# Fitting a minibinder to a Rho-binding antiterminator

The surface this binder covers is a patch of strands and connecting loops, bordered by the target's N-terminal segment. It mixes greasy side chains with charged ones and exposed backbone. The target is the Rho-binding antiterminator from Rhodonellum, and the binder is a helical minibinder of 91 residues.

Target sequence: MTHSMKGKRKYIPINCGYYDRLEAWATTKKTCAITYKNGDSTELVSTKILDLKLLDGIEYLFGENGFLLRLDDLVSIDGIPLEMGNCTF

Starting binder: SMSEKEIEKIVEKLMELLAEKIKNDPEFKEKAQKVAKEFGIDAAIYLLGHEGREILKEIAPGLSEEELNKIMQRFMEELKKNRKKFEELLQ

Computed backbone of the complex, before any changes:
Amino acid sequence: MTHSMKGKRKYIPINCGYYDRLEAWATTKKTCAITYKNGDSTELVSTKILDLKLLDGIEYLFGENGFLLRLDDLVSIDGIPLEMGNCTF
Amino acid sequence: SMSEKEIEKIVEKLMELLAEKIKNDPEFKEKAQKVAKEFGIDAAIYLLGHEGREILKEIAPGLSEEELNKIMQRFMEELKKNRKKFEELLQ
Repeated sequence: MTHSMKGKRKYIPINCGYYDRLEAWATTKKTCAITYKNGDSTELVSTKILDLKLLDGIEYLFGENGFLLRLDDLVSIDGIPLEMGNCTF
Repeated sequence: SMSEKEIEKIVEKLMELLAEKIKNDPEFKEKAQKVAKEFGIDAAIYLLGHEGREILKEIAPGLSEEELNKIMQRFMEELKKNRKKFEELLQ
């Protein structure tokens, strides 16, 4: 299934402070326990954050071993719940 | 647990299925081409790797996280080795 890159659902940017946490975790090469939405289910992956990219207005998390996720599909990382907010420019 | 020989067979199958998807799914091909244009071929290769991960979960839904990661590690290495092939497929 190729649903991670579907651009049909409106993307709502995450909180800027939470994004800064993601960058810090990526820089320190921390292995994170990421809980995320996959359709109607919630799933867990253990991965480092290799990169964060903005593509067509959607922010993506690039993990290890082919893991890729829209940031607004995050639920929590290492037990820290996703924060939403108006962090647009 | 999976042998090295079993892993290699699955990786070979994933490579075949991925190449077929690029040829037969114009929406996916266009998305990969856009990623390659905007972020370079290495980012497009990673997107192909993600598609391979999703395919793997469909054809082998009973894999443990450890087994999935082991197969995907080998698959990502194989994609990088075949970078030129996929670059040509995305033209």

All structures here are predicted, and each outcome comes from comparing computed interfaces, with nothing measured. Every design adds mutations to the incumbent, the best binder so far, and is judged against it.

## Design 1: position 39

Leucine goes in place of Phe39, a residue of the binder's second helix that rests on the target's Lys53 and Leu55. The design comes out ahead in the prediction and becomes the incumbent. Leucine keeps both contacts, and the binder's Glu38 now reaches the target's Leu55, although binder Lys31 loses a hydrogen bond. The smaller side chain may let the helix settle more comfortably.

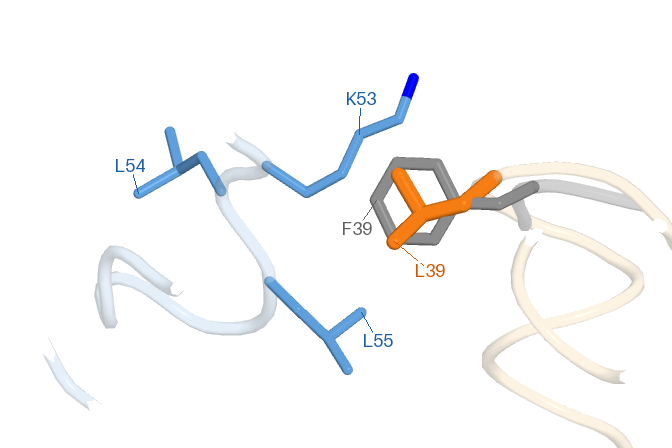
Leucine (orange) in place of Phe39 (gray), with the target's Lys53, Leu54 and Leu55 (blue). Dashes in these pictures mark polar contacts in a single prediction; only those that persist from model to model count as bonds in the text.

## Design 2: position 47

In the third helix, Leu47 lies against the target's Met5. With tyrosine in its place, the design scores level with the incumbent, which stays. The ring meets the same methionine and finds no further partner.

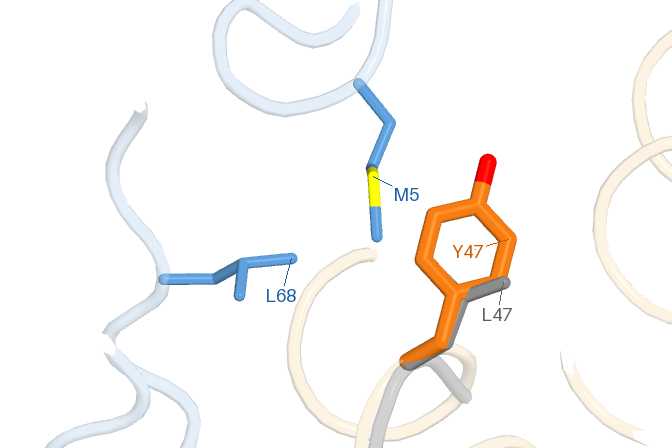
Tyrosine in place of Leu47, near the target's Met5 and Leu68.

## Design 3: positions 21 and 43

This design has arginine in place of Lys21 and serine in place of Ala43. The old residues only graze the target, at Met1 and Phe62 respectively. It scores above the incumbent, so both mutations carry forward.

Arg21 has no lasting contact, while Ser43 brushes the target's Lys53 and Phe62. Binder Tyr46 shifts from the target's Gly63 and Gly66 toward its Leu50, and the backbone of binder Gln73 hydrogen-bonds to the target's Asn65. These changes do not clearly explain the gain or single out either mutation.

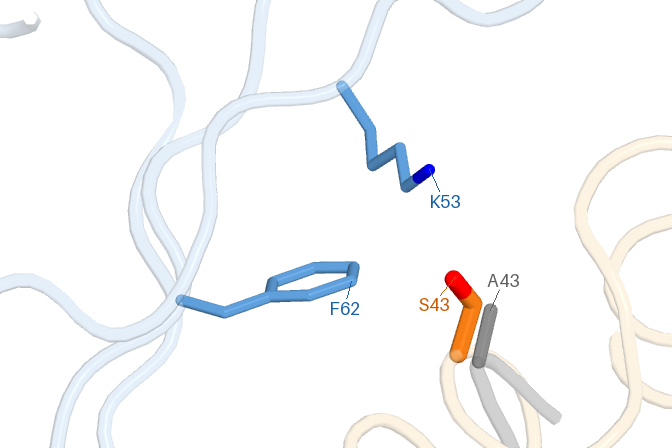
Serine in place of Ala43, beside the target's Lys53 and Phe62.

## Design 4: positions 31 and 69

Glutamine goes in place of Lys31, which touches the target's Met5 and, in this incumbent, hydrogen-bonds to its backbone. Tyrosine goes in place of Asn69, which skims the target's Asn65. The pair comes out behind in the prediction. Gln31 keeps the touch without the bond, Tyr69 remains peripheral, and binder Leu39 slips off the target's Leu55. Either mutation could be responsible.

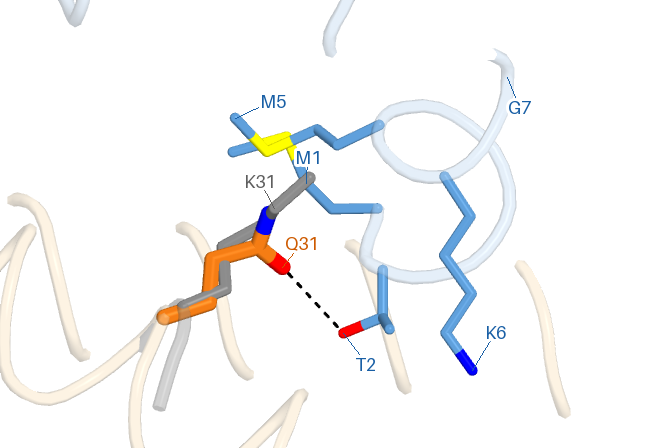
Glutamine in place of Lys31, with the target's Met1, Met5 and Gly7.

## Design 5: positions 31 and 50

Here leucine is in place of Lys31, removing the amine that bonds to the target's Met5, and glutamine is in place of His50. That histidine leans on the target's Leu68 and hydrogen-bonds to its Ser4 and Gly66 backbone. The result scores far below the incumbent.

Leu31 still touches the methionine. Gln50 bonds instead to the target's His3 and Leu68 backbone, and binder Arg53 leaves the target's Gly66. The new bonds may be poor substitutes for the old, though the two mutations cannot be separated here.

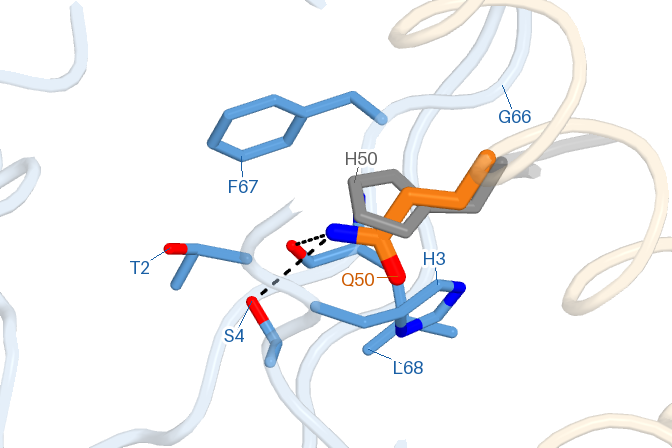
Glutamine in place of His50, among the target's His3, Ser4, Gly66 and Leu68.

## Design 6: positions 47 and 69

Phenylalanine in place of Leu47, which contacts the target's Met5, comes with leucine in place of Asn69, at the edge of the target's Asn65. The prediction puts this design behind. Both new residues touch those same partners, but binder Gln73 loses its backbone bond to Asn65. Since a ring was tolerated at 47 earlier, suspicion leans toward burying a polar target residue under Leu69.

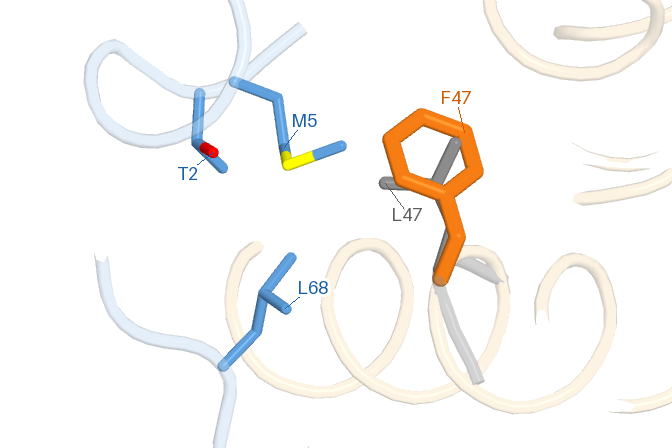
Phenylalanine in place of Leu47, near the target's Thr2, Met5 and Leu68.

## Design 7: positions 46 and 51

Tyr46 sits against the target's Leu50 and Phe62, and Glu51 hydrogen-bonds to the backbone of its Thr2. With isoleucine and glutamine in their respective places, the design scores below the incumbent. Ile46 retains only the phenylalanine contact, and Gln51 gives up the bond, merely grazing the target's Met1. Either loss could matter.

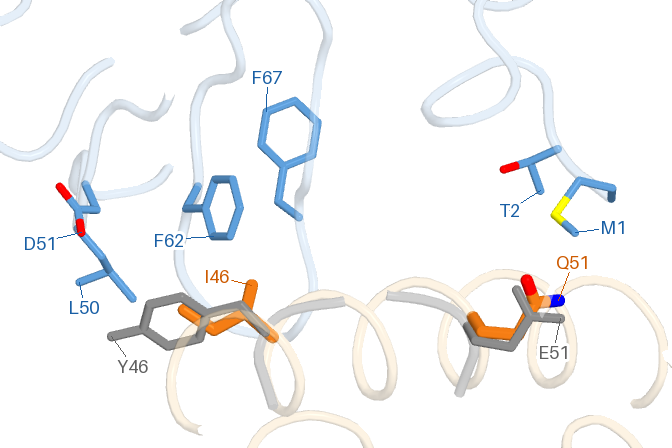
Isoleucine in place of Tyr46 and glutamine in place of Glu51, with the target's Met1, Thr2, Leu50 and Phe62.

## Design 8: position 50

Glutamine in place of His50 now appears alone, altering the residue that links the target's Ser4, Gly66 and Leu68. It comes out far behind in the prediction. Gln50 still touches Leu68 and forms backbone hydrogen bonds, but the Ser4 bond is gone, and binder Arg53 again leaves the target's Gly66.

This mutation could account for the drop in design 5 by itself. Histidine's flat, rigid ring probably combines packing and hydrogen bonding in a geometry that a flexible amide cannot copy.

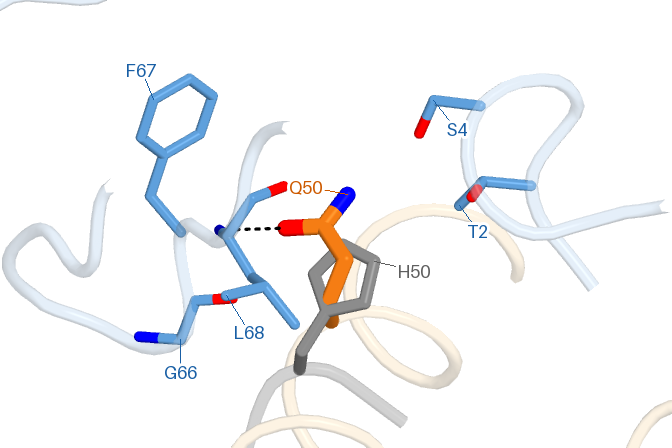
Glutamine in place of His50, with the target's Thr2, Ser4, Gly66 and Leu68.

## Design 9: position 39

Methionine goes in place of Leu39, over the target's Lys53 and Leu55. This scores below the incumbent. Methionine reaches both partners, but binder Glu38 loses the Leu55 contact it gained in design 1. Compact, branched leucine seems to fit better than either a ring or a long flexible chain.

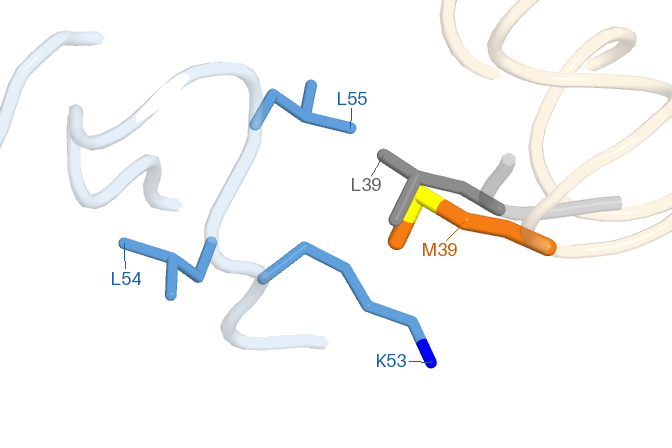
Methionine in place of Leu39, against the target's Lys53, Leu54 and Leu55.

## Design 10: positions 65 and 69

The fourth helix receives tryptophan in place of Glu65, which lightly brushes the target's Leu44, Val45 and Ser46, and glutamine in place of Asn69, near the target's Asn65. Together they come out behind in the prediction. Trp65 settles on Val45 while Gln69 stays marginal, so the contacts offer no explanation for the decline.

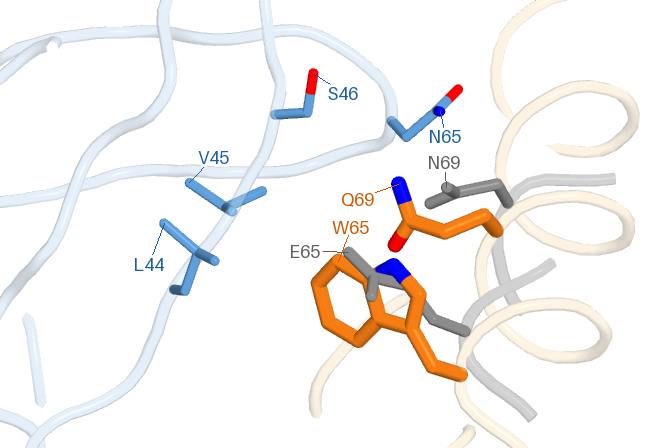
Tryptophan in place of Glu65 and glutamine in place of Asn69, with the target's Val45, Ser46 and Asn65.

## Design 11: position 51

Arginine in place of Glu51 reverses the charge of the residue bonded to the target's Thr2 backbone. The design scores below the incumbent. Arg51 hardly reaches Thr2, and the bond disappears, as it did with glutamine. A carboxylate is a strong acceptor for backbone NH groups, which may be why it suits this spot.

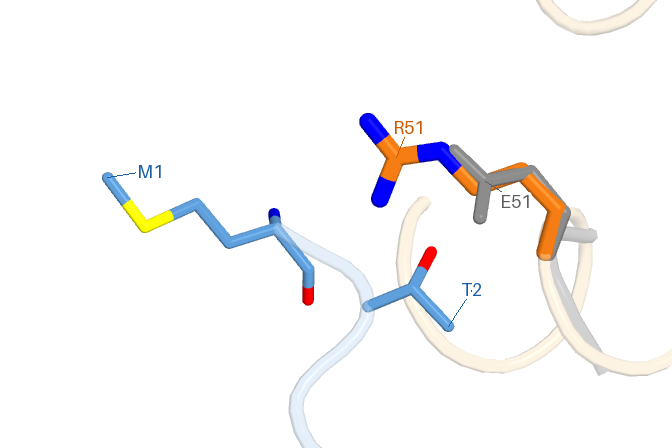
Arginine in place of Glu51, beside the target's Met1 and Thr2.

## Design 12: positions 50 and 53

Leucine goes in place of His50, the partner of the target's Ser4, Gly66 and Leu68. Lysine goes in place of Arg53, which lies on the target's Gly66 and hydrogen-bonds to its Asn65 backbone. The prediction puts this far behind, with no reliable placement of the binder from which to read contacts. Leucine's side chain cannot hydrogen-bond and lysine has fewer donors than arginine, so both could loosen the hold on this loop.

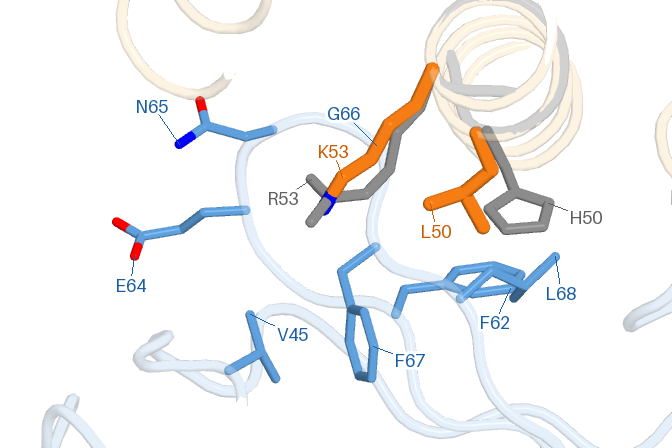
Leucine in place of His50 and lysine in place of Arg53, laid onto the incumbent's pose near the target's Asn65, Gly66 and Leu68.

## Design 13: position 63

Leu63 belongs to a binder loop and has no persistent target contact. Isoleucine in its place scores about even, and the incumbent stays. The new residue is also out of reach, and small contact gains elsewhere make no evident difference.

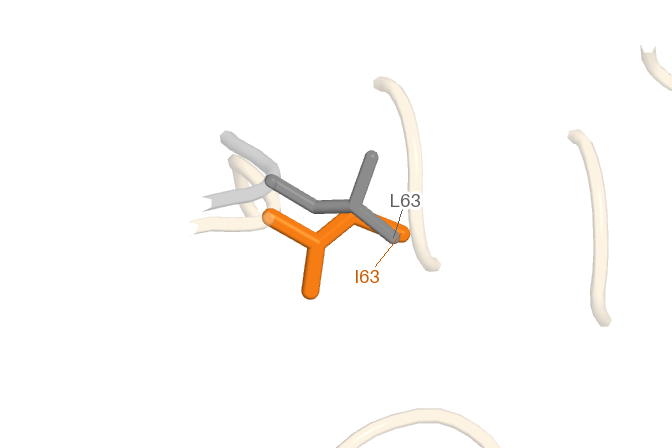
Isoleucine in place of Leu63, with no target residue close enough to draw.

## Design 14: position 27

Lysine goes in place of Glu27, a second-helix residue without a regular partner on the target. The prediction is essentially a tie, so the mutation is dropped. Lysine finds no partner either, suggesting that charge here matters little in this pose.

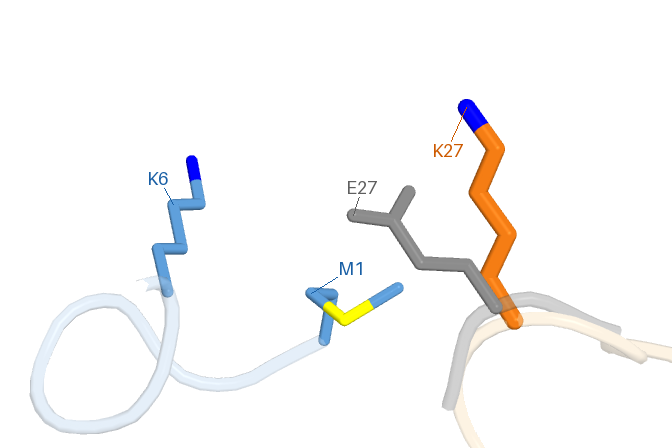
Lysine in place of Glu27, with the target's Met1 and Lys6.

## Design 15: positions 50 and 53

This design puts glutamine in place of both His50 and Arg53, which together hold the target's Asn65–Gly66 loop. It scores far below the incumbent, and the binder's position becomes too uncertain to interpret. Gln50 was already very costly alone, so the share due to Gln53 is unknown.

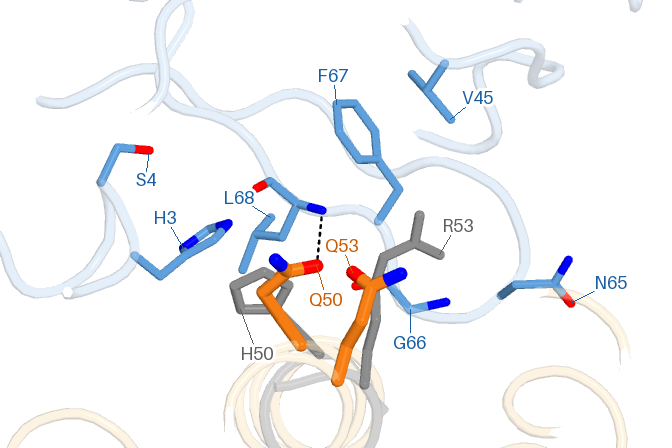
Glutamine in place of both His50 and Arg53, near the target's Ser4, Asn65, Gly66 and Leu68.

## Design 16: position 46

Glutamate in place of Tyr46 changes the residue resting on the target's Leu50 and Phe62. The design comes out roughly level, leaving the incumbent unchanged. Glu46 keeps the Phe62 contact, and binder Lys57 gains a salt bridge to the target's Glu43, perhaps offsetting losses elsewhere. Tyrosine's ring appears dispensable.

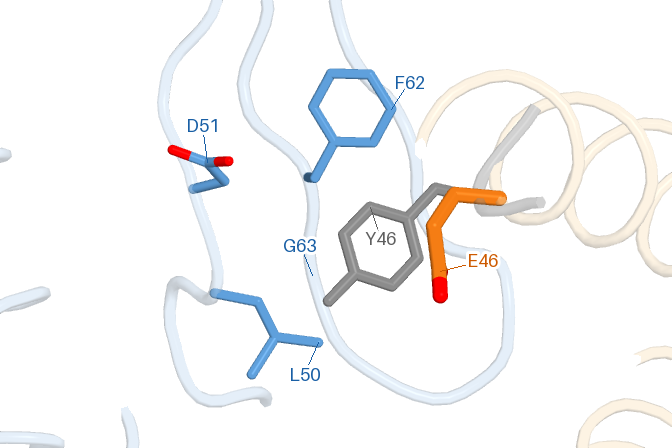
Glutamate in place of Tyr46, with the target's Leu50, Asp51 and Phe62.

## Design 17: positions 47 and 69

Isoleucine goes in place of Leu47, next to the target's Met5, and aspartate in place of Asn69, which grazes the target's Asn65. This combination scores below the incumbent. Both contacts persist, but binder Glu38 leaves the target's Leu55. Every design changing Asn69 has fallen behind, though always with a second mutation that could be the cause.

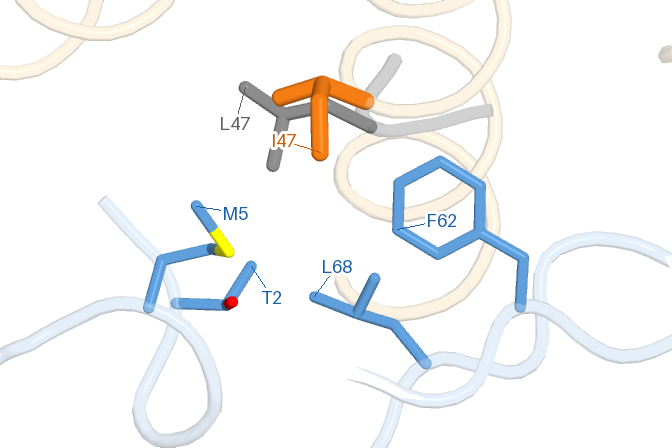
Isoleucine in place of Leu47, near the target's Met5, Phe62 and Leu68.

## Design 18: position 1

The binder's Ser1 makes no sustained contact with the target. With glycine in its place, the design scores much the same and is not kept. Glycine also stays clear of the interface, which likely explains the indifference.

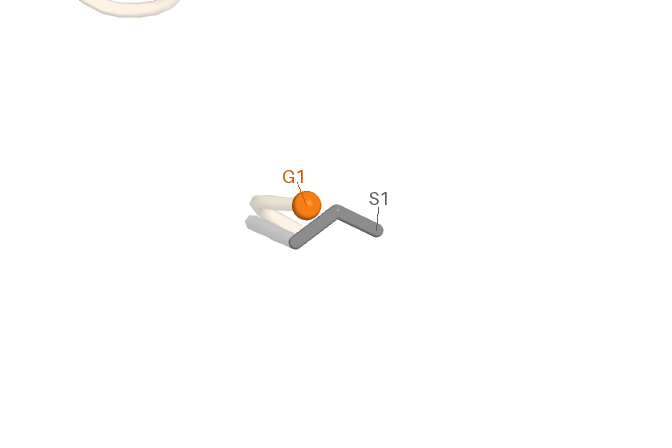
Glycine in place of Ser1, with no target residue near enough to show.

## Design 19: positions 35 and 46

Methionine goes in place of Val35, which only skims the target's Met5 and Leu55, and histidine in place of Tyr46, which lies on its Leu50 and Phe62. The design comes out ahead in the prediction and becomes the incumbent.

Met35 now sits firmly against Leu55. His46 contacts the target's Phe62, Gly66 and Leu68 and hydrogen-bonds to the backbone of its Gly63 and Phe67. Binder Ser43 also gains a hydrogen bond to the target's Lys53. Longer reach at 35 and a compact polar ring at 46 are both plausible reasons, but neither mutation was tried alone.

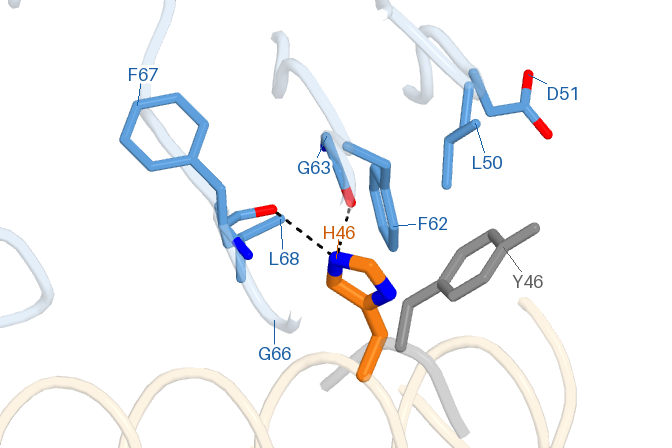
Histidine in place of Tyr46, among the target's Phe62, Gly63, Gly66, Phe67 and Leu68.

## What this target wants from a binder

Design 19 is the best overall, carrying Arg21, Met35, Leu39, Ser43 and His46. It scores far above the starting binder, with a confidently predicted interface.

Final binder: SMSEKEIEKIVEKLMELLAERIKNDPEFKEKAQKMAKELGIDSAIHLLGHEGREILKEIAPGLSEEELNKIMQRFMEELKKNRKKFEELLQ

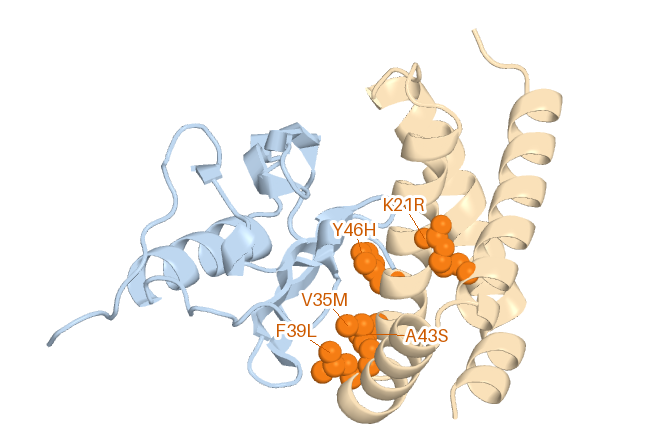
The whole final complex, with the target in pale blue, the binder in pale orange and side chains that differ from the start as orange spheres.

The predictions favor a third helix that meets the target's Phe62–Leu68 stretch with side chains able both to pack and to hydrogen-bond to backbone. Binder His50 is the clearest requirement, as every design without it falls far behind. His46 and Arg53 flank it with similar chemistry, although their individual value is untested. Glutamate is preferred at binder position 51, facing the target's N-terminus.

Around the target's Lys53 and Leu55, the predictions favor leucine at binder position 39 over phenylalanine or methionine, accompanied in the best design by Met35 and a small polar Ser43. At the rim, binder Lys34 and Lys57 form salt bridges with the target's Asp56 and Glu43. Binder Lys31 and Asn69 hydrogen-bond to the target's Met5 backbone and Asn65, and both seem worth keeping, on evidence from paired mutations only.

The changes to avoid are replacing His50, reversing the charge at binder position 51 and enlarging Leu39. Extra bulk at binder positions 47 and 65 brings no predicted benefit in these designs, and neither do the lone mutations of residues without steady target contact.